# Changing a nanobody against a putative quinol monooxygenase

The target is a putative quinol monooxygenase from Solimonas, and the sequence shown may be one domain of it.

Target sequence: MSLTHLAFVLAKPDCTGPLAARIAELAVEAAGEPGCIEFTIHQSSDDPALWFLYSSWQSAEALAEHLEHGSGRHFAEASGGLLEESMDVHSFIRRRPLRADTLAIAA

The binder is a nanobody with this starting sequence: QVQLVESGGGLVQPGGSLRLSCAASGITFSIYAVGWYRQAPGKQRELVARSYYDGSTNYADSVKGRFTISRDNDKSTVYLQMNSLKPEDTAVYYCNIVTYNSGGGTFRASWGQGTQVTVSS

Modelled complex:
């Protein structure tokens, strides 16, 4: 079952540049890890210190490997001193609509 | 559609050498990284070597000094030279490439199907 992972990170004052560099490295590394479907990075239009990181993973196991042993762990270690506050992270399951209107076309 | 084909695997004795190739076709986006991963029976797939767009490289500690990643942009091919092979290097080896689609702001990887390397006396 695929998972969506969202992370919000906020740089300390005068750490915006270093954080952006670590984020770019993370995106390239994570995209190449087994089970990563895609990775996108977003800088806030209102606050250059704020970033939103989106990634999609083929399984919970792939996401866990990324976070525990892969580039996610490395990023957490490399960015810890750069952040104003702890990363705000969430995992999501992609859901089908609760009801699909299938037309009985011929029936 | 991007296609990656690995070749060059086989059976080799300890201390031997192999050169893996990964031929790429159908690439339409910017390439940010190319890499080799391996998966031994009962283990997770692990990074072996990666080469980045700026020419820098990264190697797993277990292969440093023995393996060399290289590429030939004219042939769209990535290589892994494996020297001083050990039984612990026995695995299926996969190549991948990381591309960036500027239209959607997306990093993605394409993977090959793998080539078997067996190091046994």
């Amino acid at each position: 079952m695929s998972l969506t992972h969202l992370a919000f990170v906020l740089a300390k004052p005068d750490c915006t540049g270093p954080l952006a560099a670590r984020i770019a490295e993370l995106a390239v590394e994570a995209a190449g890890e087994p089970g990563c479907i895609e990775f996108t990075i977003h800088q806030s239009s209102d606050d250059p210190a704020l970033w939103f990181l989106y990634s999609s993973w083929q399984s919970a196991e792939a996401l866990a490997e990324h976070l525990e042993h892969g580039s996610g762990r490395h990023f957490a270690e490399a960015s810890g001193g750069l952040l104003e506050e702890s990363m705000d992270v969430h995992s999501f399951i992609r859901r089908r609509p609760l009801r699909a209107d299938t037309l009985a076309i011929a029936a | 559609q991007v296609q990656l084909v690995e070749s060059g695997g086989g059976l080799v004795q300890p201390g031997g050498s192999l050169r893996l190739s990964c031929a790429a076709s159908g690439i339409t986006f910017s390439i940010y990284a190319v890499g080799w991963y391996r998966q031994a029976p009962g283990k997770q797939r692990e990074l072996v070597a990666r080469s980045y767009y700026d020419g820098s490289t990264n190697y797993a500690d277990s292969v440093k000094g023995r393996f060399t990643i290289s590429r030939d942009n004219d042939k769209s091919t990535v290589y892994l030279q494996m020297n001083s092979l050990k039984p612990e290097d026995t695995a299926v080896y996969y190549c991948n490439i990381v591309t960036y689609n500027s239209g959607g702001g997306t990093f993605r990887a394409s993977w090959g199907q793998g080539t078997q390397v067996t190091v046994s006396s």

The site runs from a target helix (Ala27 to Gly32) through a loop (Glu33 and Pro34) into a strand (Ile37 to Ile41). The nanobody meets it with framework residues and its three binding loops, CDR1 to CDR3. Numbering is sequential along each chain, not by an antibody scheme.

All structures and outcomes here come from computer prediction, and none is measured. Each trial changes the nanobody and is compared with the working design, the best so far.

## Gly105 to Asp

What does an acid at CDR3 position 105 do?

It is predicted to weaken binding, and is dropped. Gly105 only grazes target Phe39, Thr40 and Ile41, yet with Asp no reliable pose emerges. The loop may need glycine's flexibility, or the charge may sit badly near target Glu38.

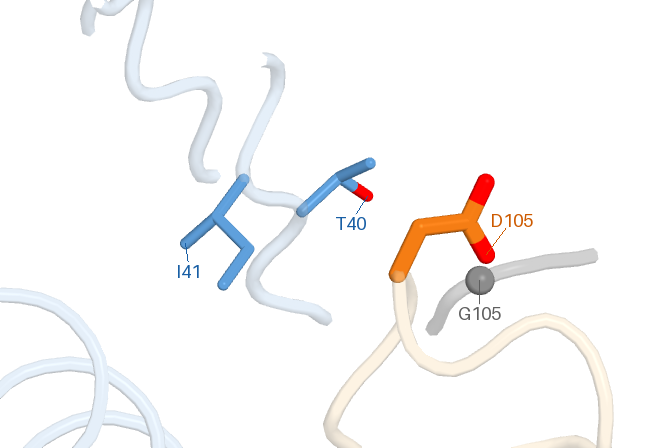
Gly105 to Asp beside target Thr40 and Ile41, with the old side chain gray, the new one orange and target residues blue. Here and below, any dashes link polar atoms that lie close in one sampled model; only those that persist from model to model count as bonds in the text.

## Ile31 to Val

Does trimming this CDR1 side chain matter?

Predicted affinity stays about level. Neither residue makes steady contact with the target, so the missing carbon probably costs no packing. Ile31 stays.

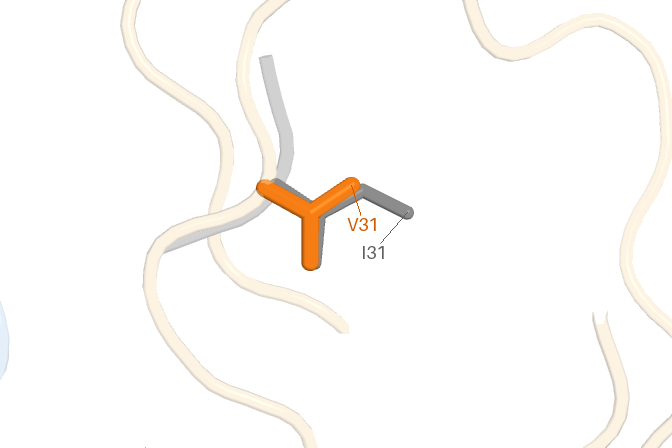
Ile31 to Val, with no target residue close enough to draw.

## Ser30 to Pro and Thr106 to Val

How do a CDR1 proline and a CDR3 valine fare together?

The pair is predicted to bind far worse, and neither change is kept. Ser30 has no steady target contact, while Thr106 rests against target Glu38 and Thr40. The variant has no dependable pose, so its contacts cannot show which change is responsible.

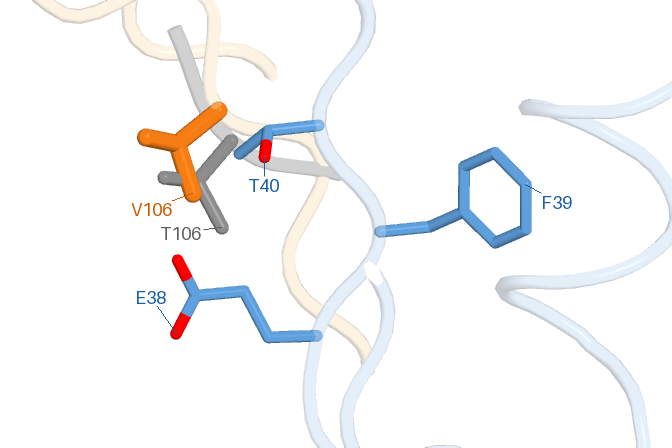
Thr106 to Val beside target Glu38, Phe39 and Thr40.

## Thr106 to Ile and Arg108 to Gly

What follows from enlarging one CDR3 side chain and removing another?

Predicted affinity falls sharply, and the pair is discarded. Both original residues touch target Glu38, Arg108 through a salt bridge, and the variant cannot be placed with confidence. Losing that charge pair is a plausible cause, though Ile106 may contribute.

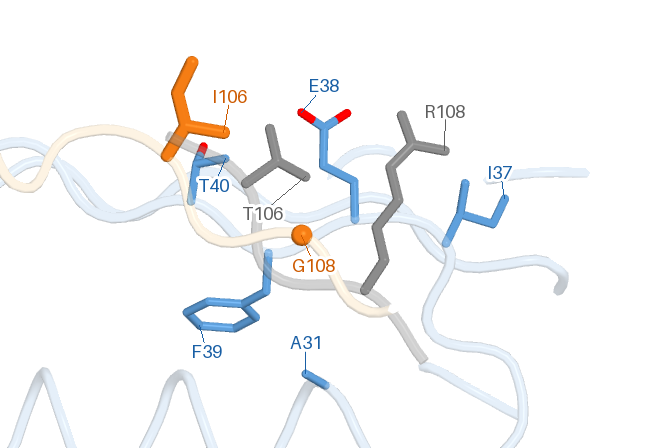
Thr106 to Ile and Arg108 to Gly near target Ala31 and Ile37 to Thr40.

## Tyr52 to Asn and Gly103 to Val

What happens with a smaller residue in CDR2 and a larger one in CDR3?

The modelled interaction gets stronger, and both changes enter the working design. Tyr52 lies against target Val28 and Glu29 and hydrogen-bonds to Glu29, whereas Asn52 just brushes Val28. Position 103 has no steady contact before or after. The contacts do not explain the gain, but the tyrosine appears dispensable.

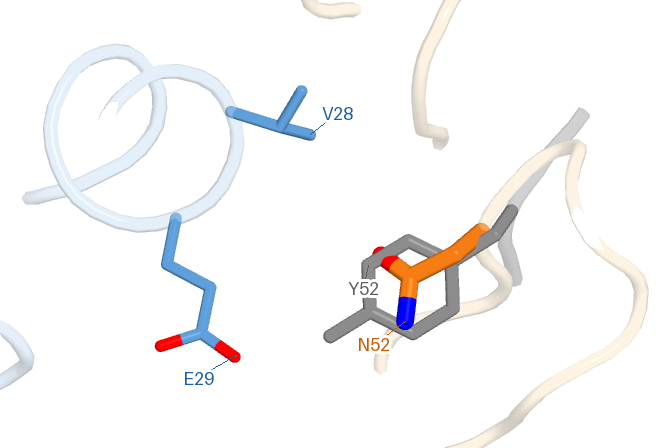
Tyr52 to Asn beside target Val28 and Glu29.

## Asn101 to Asp and Thr106 to Val

How does CDR3 take an added charge and a lost hydroxyl?

This pair is predicted to bind better, and is carried forward. Position 101 stays clear of the target. Val106, similar in shape to threonine, keeps the packing on target Glu38 and Thr40. Neither change can be credited alone, but valine's earlier showing with Pro30 evidently depends on context.

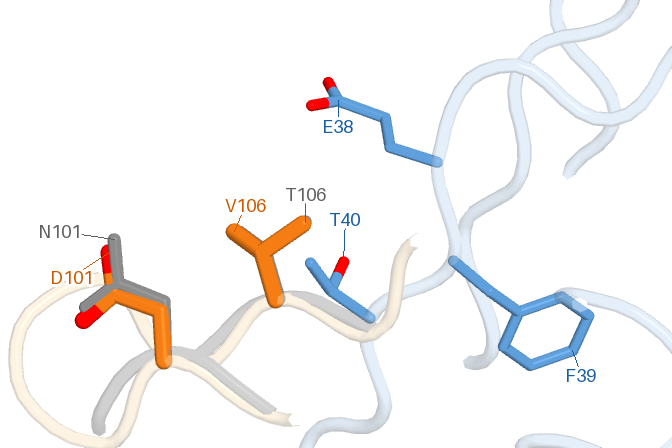
Thr106 to Val and Asn101 to Asp, with target Glu38, Phe39 and Thr40.

## Tyr32 to Leu

What does swapping this CDR1 ring for a branched side chain do?

Predicted affinity rises, so Leu32 joins the working design. Like tyrosine, it packs against target Val28. Elsewhere, binder Phe107 gains contact with target Ile41, and binder Gln44 with target Glu61. The smaller, nonpolar leucine may suit Val28 and let the nanobody settle more closely.

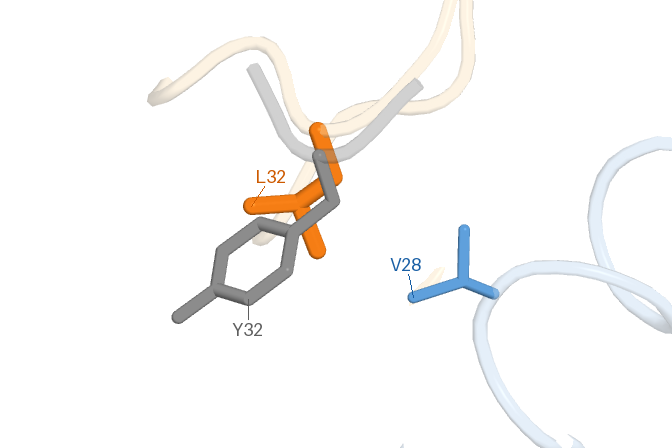
Tyr32 to Leu beside target Val28.

## Val103 to Glu

Does a charge at CDR3 position 103 make a difference?

The modelled interaction is essentially unchanged, and Val103 remains. Neither side chain engages the target steadily, which probably explains why such different chemistries fare alike.

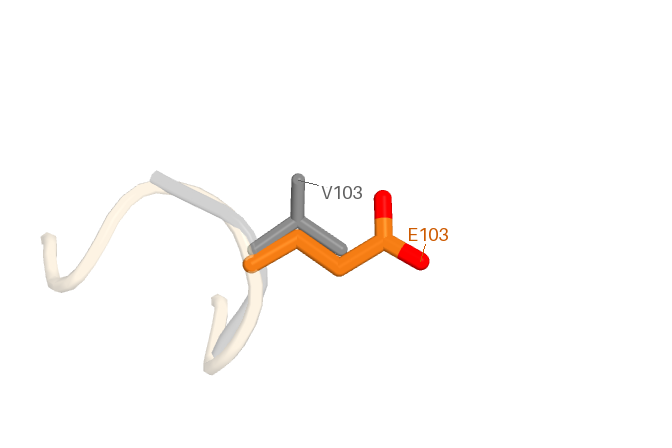
Val103 to Glu, with no target residue within drawing range.

## Phe107 to Tyr

What comes of adding a hydroxyl to this CDR3 ring?

It is expected neither to help nor to hurt, so Phe107 stays. Both rings pack against target Ala27, Val28, Phe39 and Ile41, and both keep a backbone-to-backbone hydrogen bond with Phe39. Binder Gln44 loses its contacts with target Glu61, at no apparent cost.

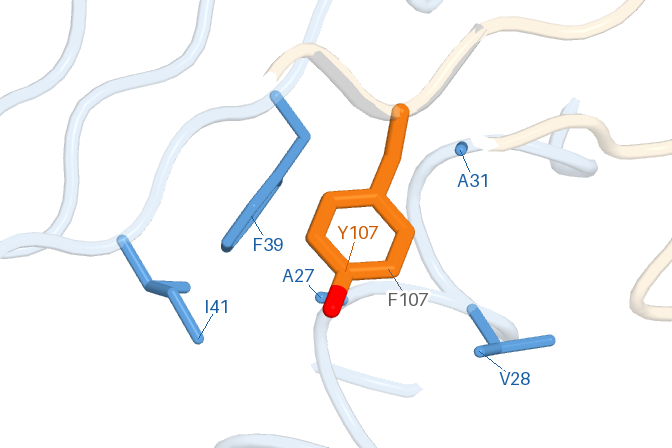
Phe107 to Tyr among target Ala27, Val28, Ala31, Phe39 and Ile41.

## Asn96 to Thr

How does a different polar residue fare at the base of CDR3?

The change is expected to hurt, and is not kept. Asn96 hydrogen-bonds to the backbone of target Gly32, while Thr96 makes no steady contact, probably because its hydroxyl cannot reach as far as the amide. Binder Gln44 also leaves target Glu61.

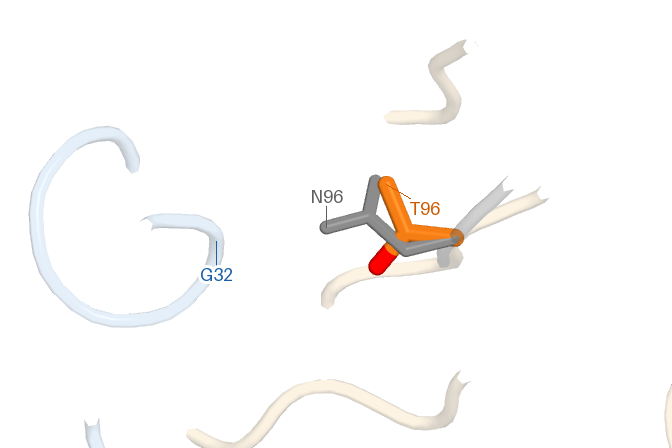
Asn96 to Thr beside target Gly32.

## Phe107 to Met

What does a flexible, nonpolar chain do in place of the ring?

The modelled interaction gets weaker, and Phe107 is retained. Met107 keeps the backbone bond and the packing on target Ala27 and Phe39, but loses Val28 and Ile41. Binder Val98 also loses Val28. A broad ring seems to span this nonpolar patch between helix and strand better than a narrow chain.

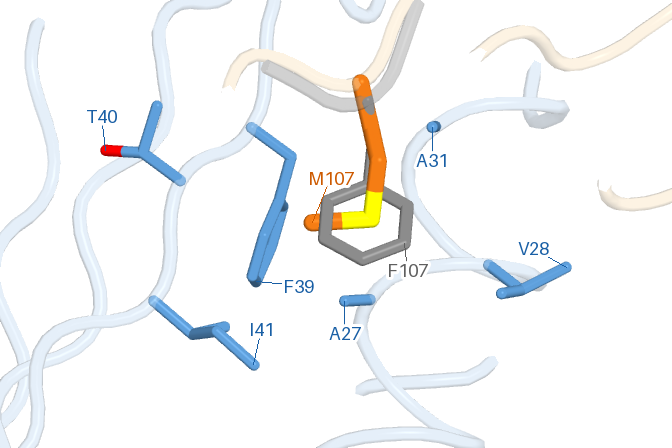
Phe107 to Met among target Ala27, Val28, Ala31 and Phe39 to Ile41.

## Asn96 to Gln and Arg108 to Phe

What happens with a longer amide at 96 and a ring at 108?

Binding is predicted to weaken greatly, and both changes are dropped. Gln96 keeps the hydrogen bond to target Gly32 and adds packing there. Phe108 gives up the salt bridge with target Glu38 and only skims Ala31 and Ile37, while binder Val98 loses target Ala31. The missing salt bridge is the likelier cause, though crowding by glutamine is possible.

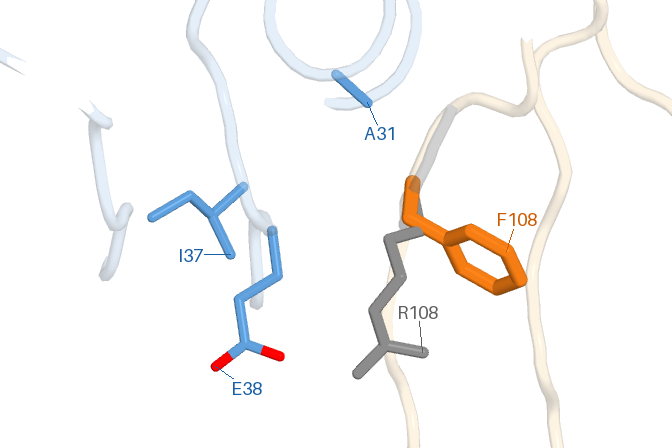
Arg108 to Phe near target Ala31, Ile37 and Glu38.

## Arg50 to Pro and Gly105 to Ser

How do a proline in CDR2 and a serine in CDR3 affect the complex?

The variant is predicted to bind much worse, and is set aside. The nanobody takes a different pose. Arg50's packing and salt bridge with target Glu29 vanish, and Pro50 hardly reaches Val28. Position 105 goes from grazing target Phe39 and Thr40 to grazing Gln43. The lost charge pair, a backbone strained by proline or the loss of glycine could each contribute.

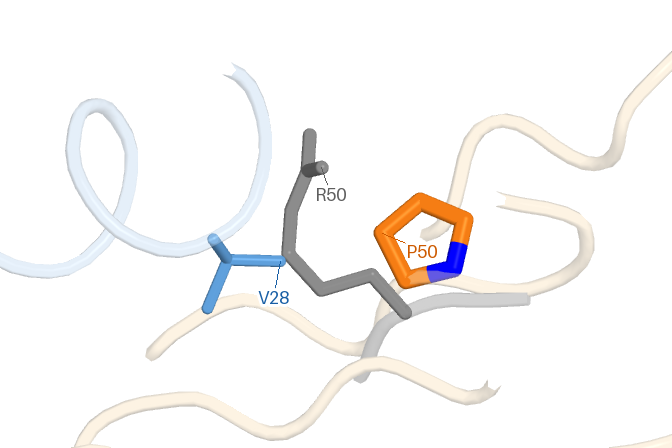
Arg50 to Pro near target Val28, with the old binder laid onto the new pose.

## Ala33 to Trp

What does a bulky ring do at CDR1 position 33?

Predicted affinity drops steeply, so Ala33 stays. Alanine only just touches target Val28, whereas Trp33 hydrogen-bonds to its backbone and presses on Gly32. However, binder Val98 loses target Val28, and binder Gln44 loses target Glu61. Despite its new contacts, the ring probably disturbs the fit against the helix.

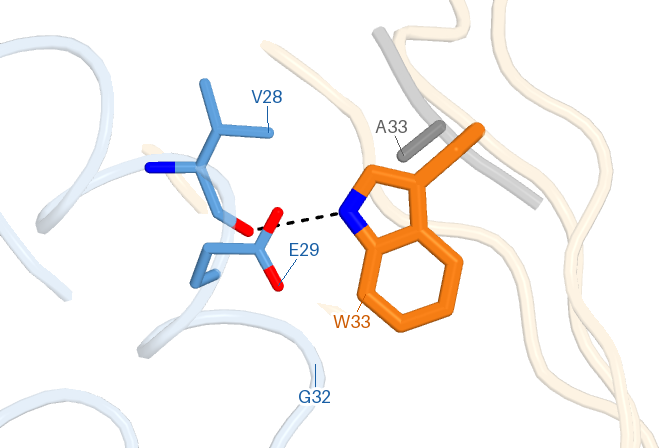
Ala33 to Trp beside target Val28, Glu29 and Gly32.

## Phe107 to Arg

How does a positive charge fare at position 107?

This change is expected to hurt badly, and is discarded. Phenylalanine covers target Ala27, Val28, Phe39 and Ile41, while arginine yields no trustworthy pose. Burying a charge among those nonpolar residues is probably costly.

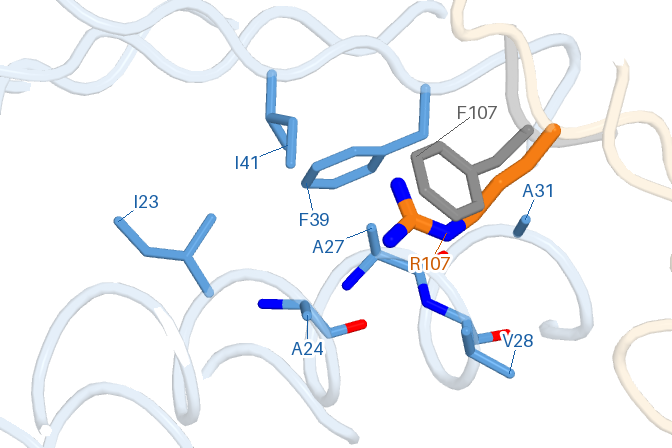
Phe107 to Arg among target Ile23, Ala24, Ala27, Val28, Ala31, Phe39 and Ile41, with the variant laid onto the earlier design's pose.

## Ile31 to Val and Gly104 to Thr

What does the CDR1 trim do when paired with a CDR3 threonine?

Together they are predicted to strengthen binding, and both are adopted. Neither position contacts the target steadily, before or after. Binder Gln44 loses target Glu61 and binder Val106 loses target Glu38, so the contacts do not account for the gain. Val31 alone was neutral in an earlier design, hinting that Thr104 matters, perhaps by restraining the loop.

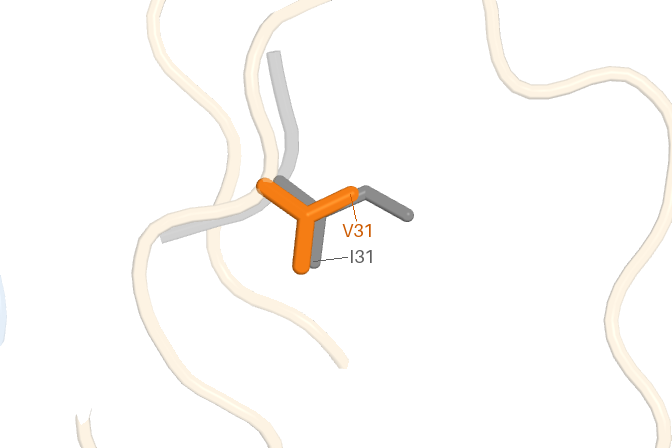
Ile31 to Val, with no target residue near enough to show.

## Ser30 to Pro and Val103 to Glu

What do this proline and this glutamate do together?

Predicted binding holds about steady, and the working design stands. Neither position has a steady target contact in either form. Pro30 is tolerated here alongside Val106, so their earlier poor outcome does not look like a fixed property of that pair.

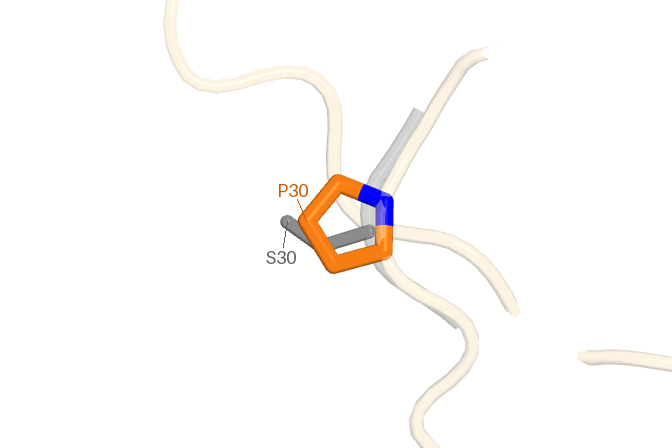
Ser30 to Pro, with no target residue within drawing range.

## Leu32 to Tyr and Val98 to Ile

How do larger side chains in CDR1 and CDR3 fare against the helix?

The modelled interaction gets far weaker, and neither change is kept. Position 32 still packs on target Val28, and position 98 on Val28 and Ala31. Although binder Val106 regains target Glu38, binder Tyr37 and Trp111 lose target Pro34, and binder Asn96 loses its bond to target Gly32. The combined bulk may lever the nanobody away from the target's loop.

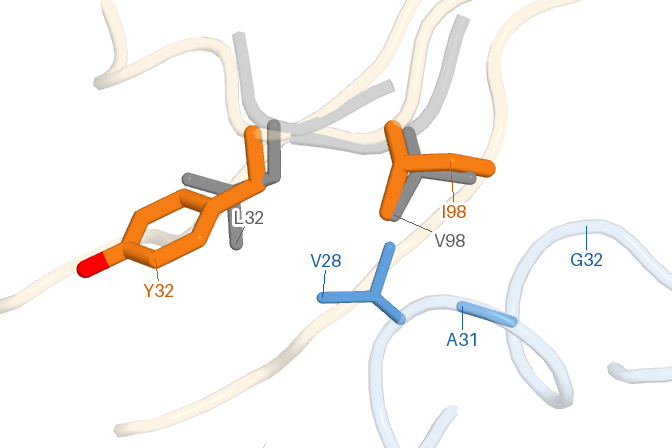
Val98 to Ile and Leu32 to Tyr beside target Val28, Ala31 and Gly32.

## Asn58 to Tyr and Val103 to Glu

What does a CDR2 ring do alongside glutamate at 103?

Predicted affinity hardly moves, so the working design is unchanged. Neither position makes steady target contact, before or after. Binder Val106 regains its packing on target Glu38, without evident benefit.

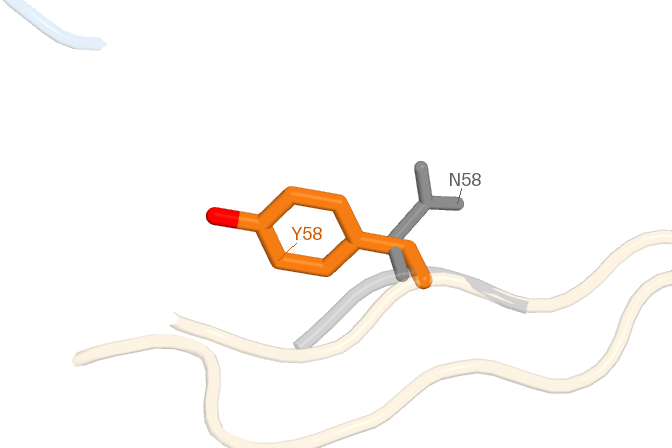
Asn58 to Tyr, with no target residue close enough to draw.

## The final design

The best design overall has this sequence: QVQLVESGGGLVQPGGSLRLSCAASGITFSVLAVGWYRQAPGKQRELVARSNYDGSTNYADSVKGRFTISRDNDKSTVYLQMNSLKPEDTAVYYCNIVTYDSVTGVFRASWGQGTQVTVSS

It carries Ile31 to Val, Tyr32 to Leu, Tyr52 to Asn, Asn101 to Asp, Gly103 to Val, Gly104 to Thr and Thr106 to Val. It is predicted to bind far better than the starting nanobody, with a confidently modelled interface.

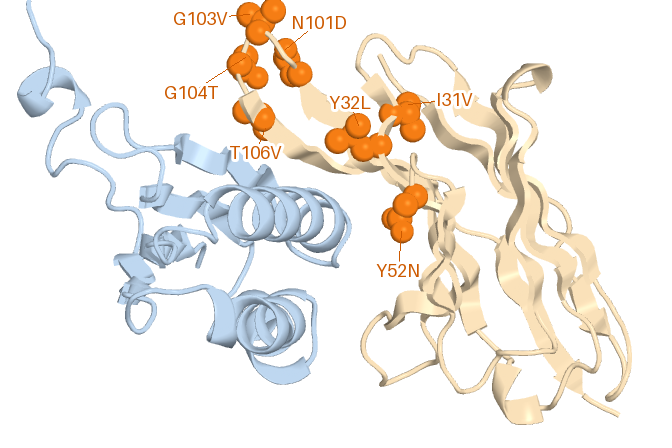
The whole final complex, with the target pale blue, the binder pale orange and side chains that differ from the start as orange spheres.

## What this target wants from a binder

The predictions favor an aromatic residue, Phe or Tyr, at binder position 107, covering target Ala27, Val28, Phe39 and Ile41 while its backbone bonds to Phe39. Nearby, they favor modest nonpolar side chains: binder Leu32 and Val98 against the helix, and Val106 against target Thr40.

They also favor an amide at binder position 96 that reaches the backbone of target Gly32. Binder Arg50 and Arg108 pair with target Glu29 and Glu38, and both look worth keeping, though neither is changed alone. The untested framework residues Tyr37, Arg45 and Trp111 rest against target Pro34, with Tyr37 also bonding to Gly32.

The predictions disfavor Met and especially Arg at binder position 107, Thr at 96, Asp at 105, Trp at 33, and extra bulk at 32 and 98 together. Around the helix, they favor a close fit over larger side chains.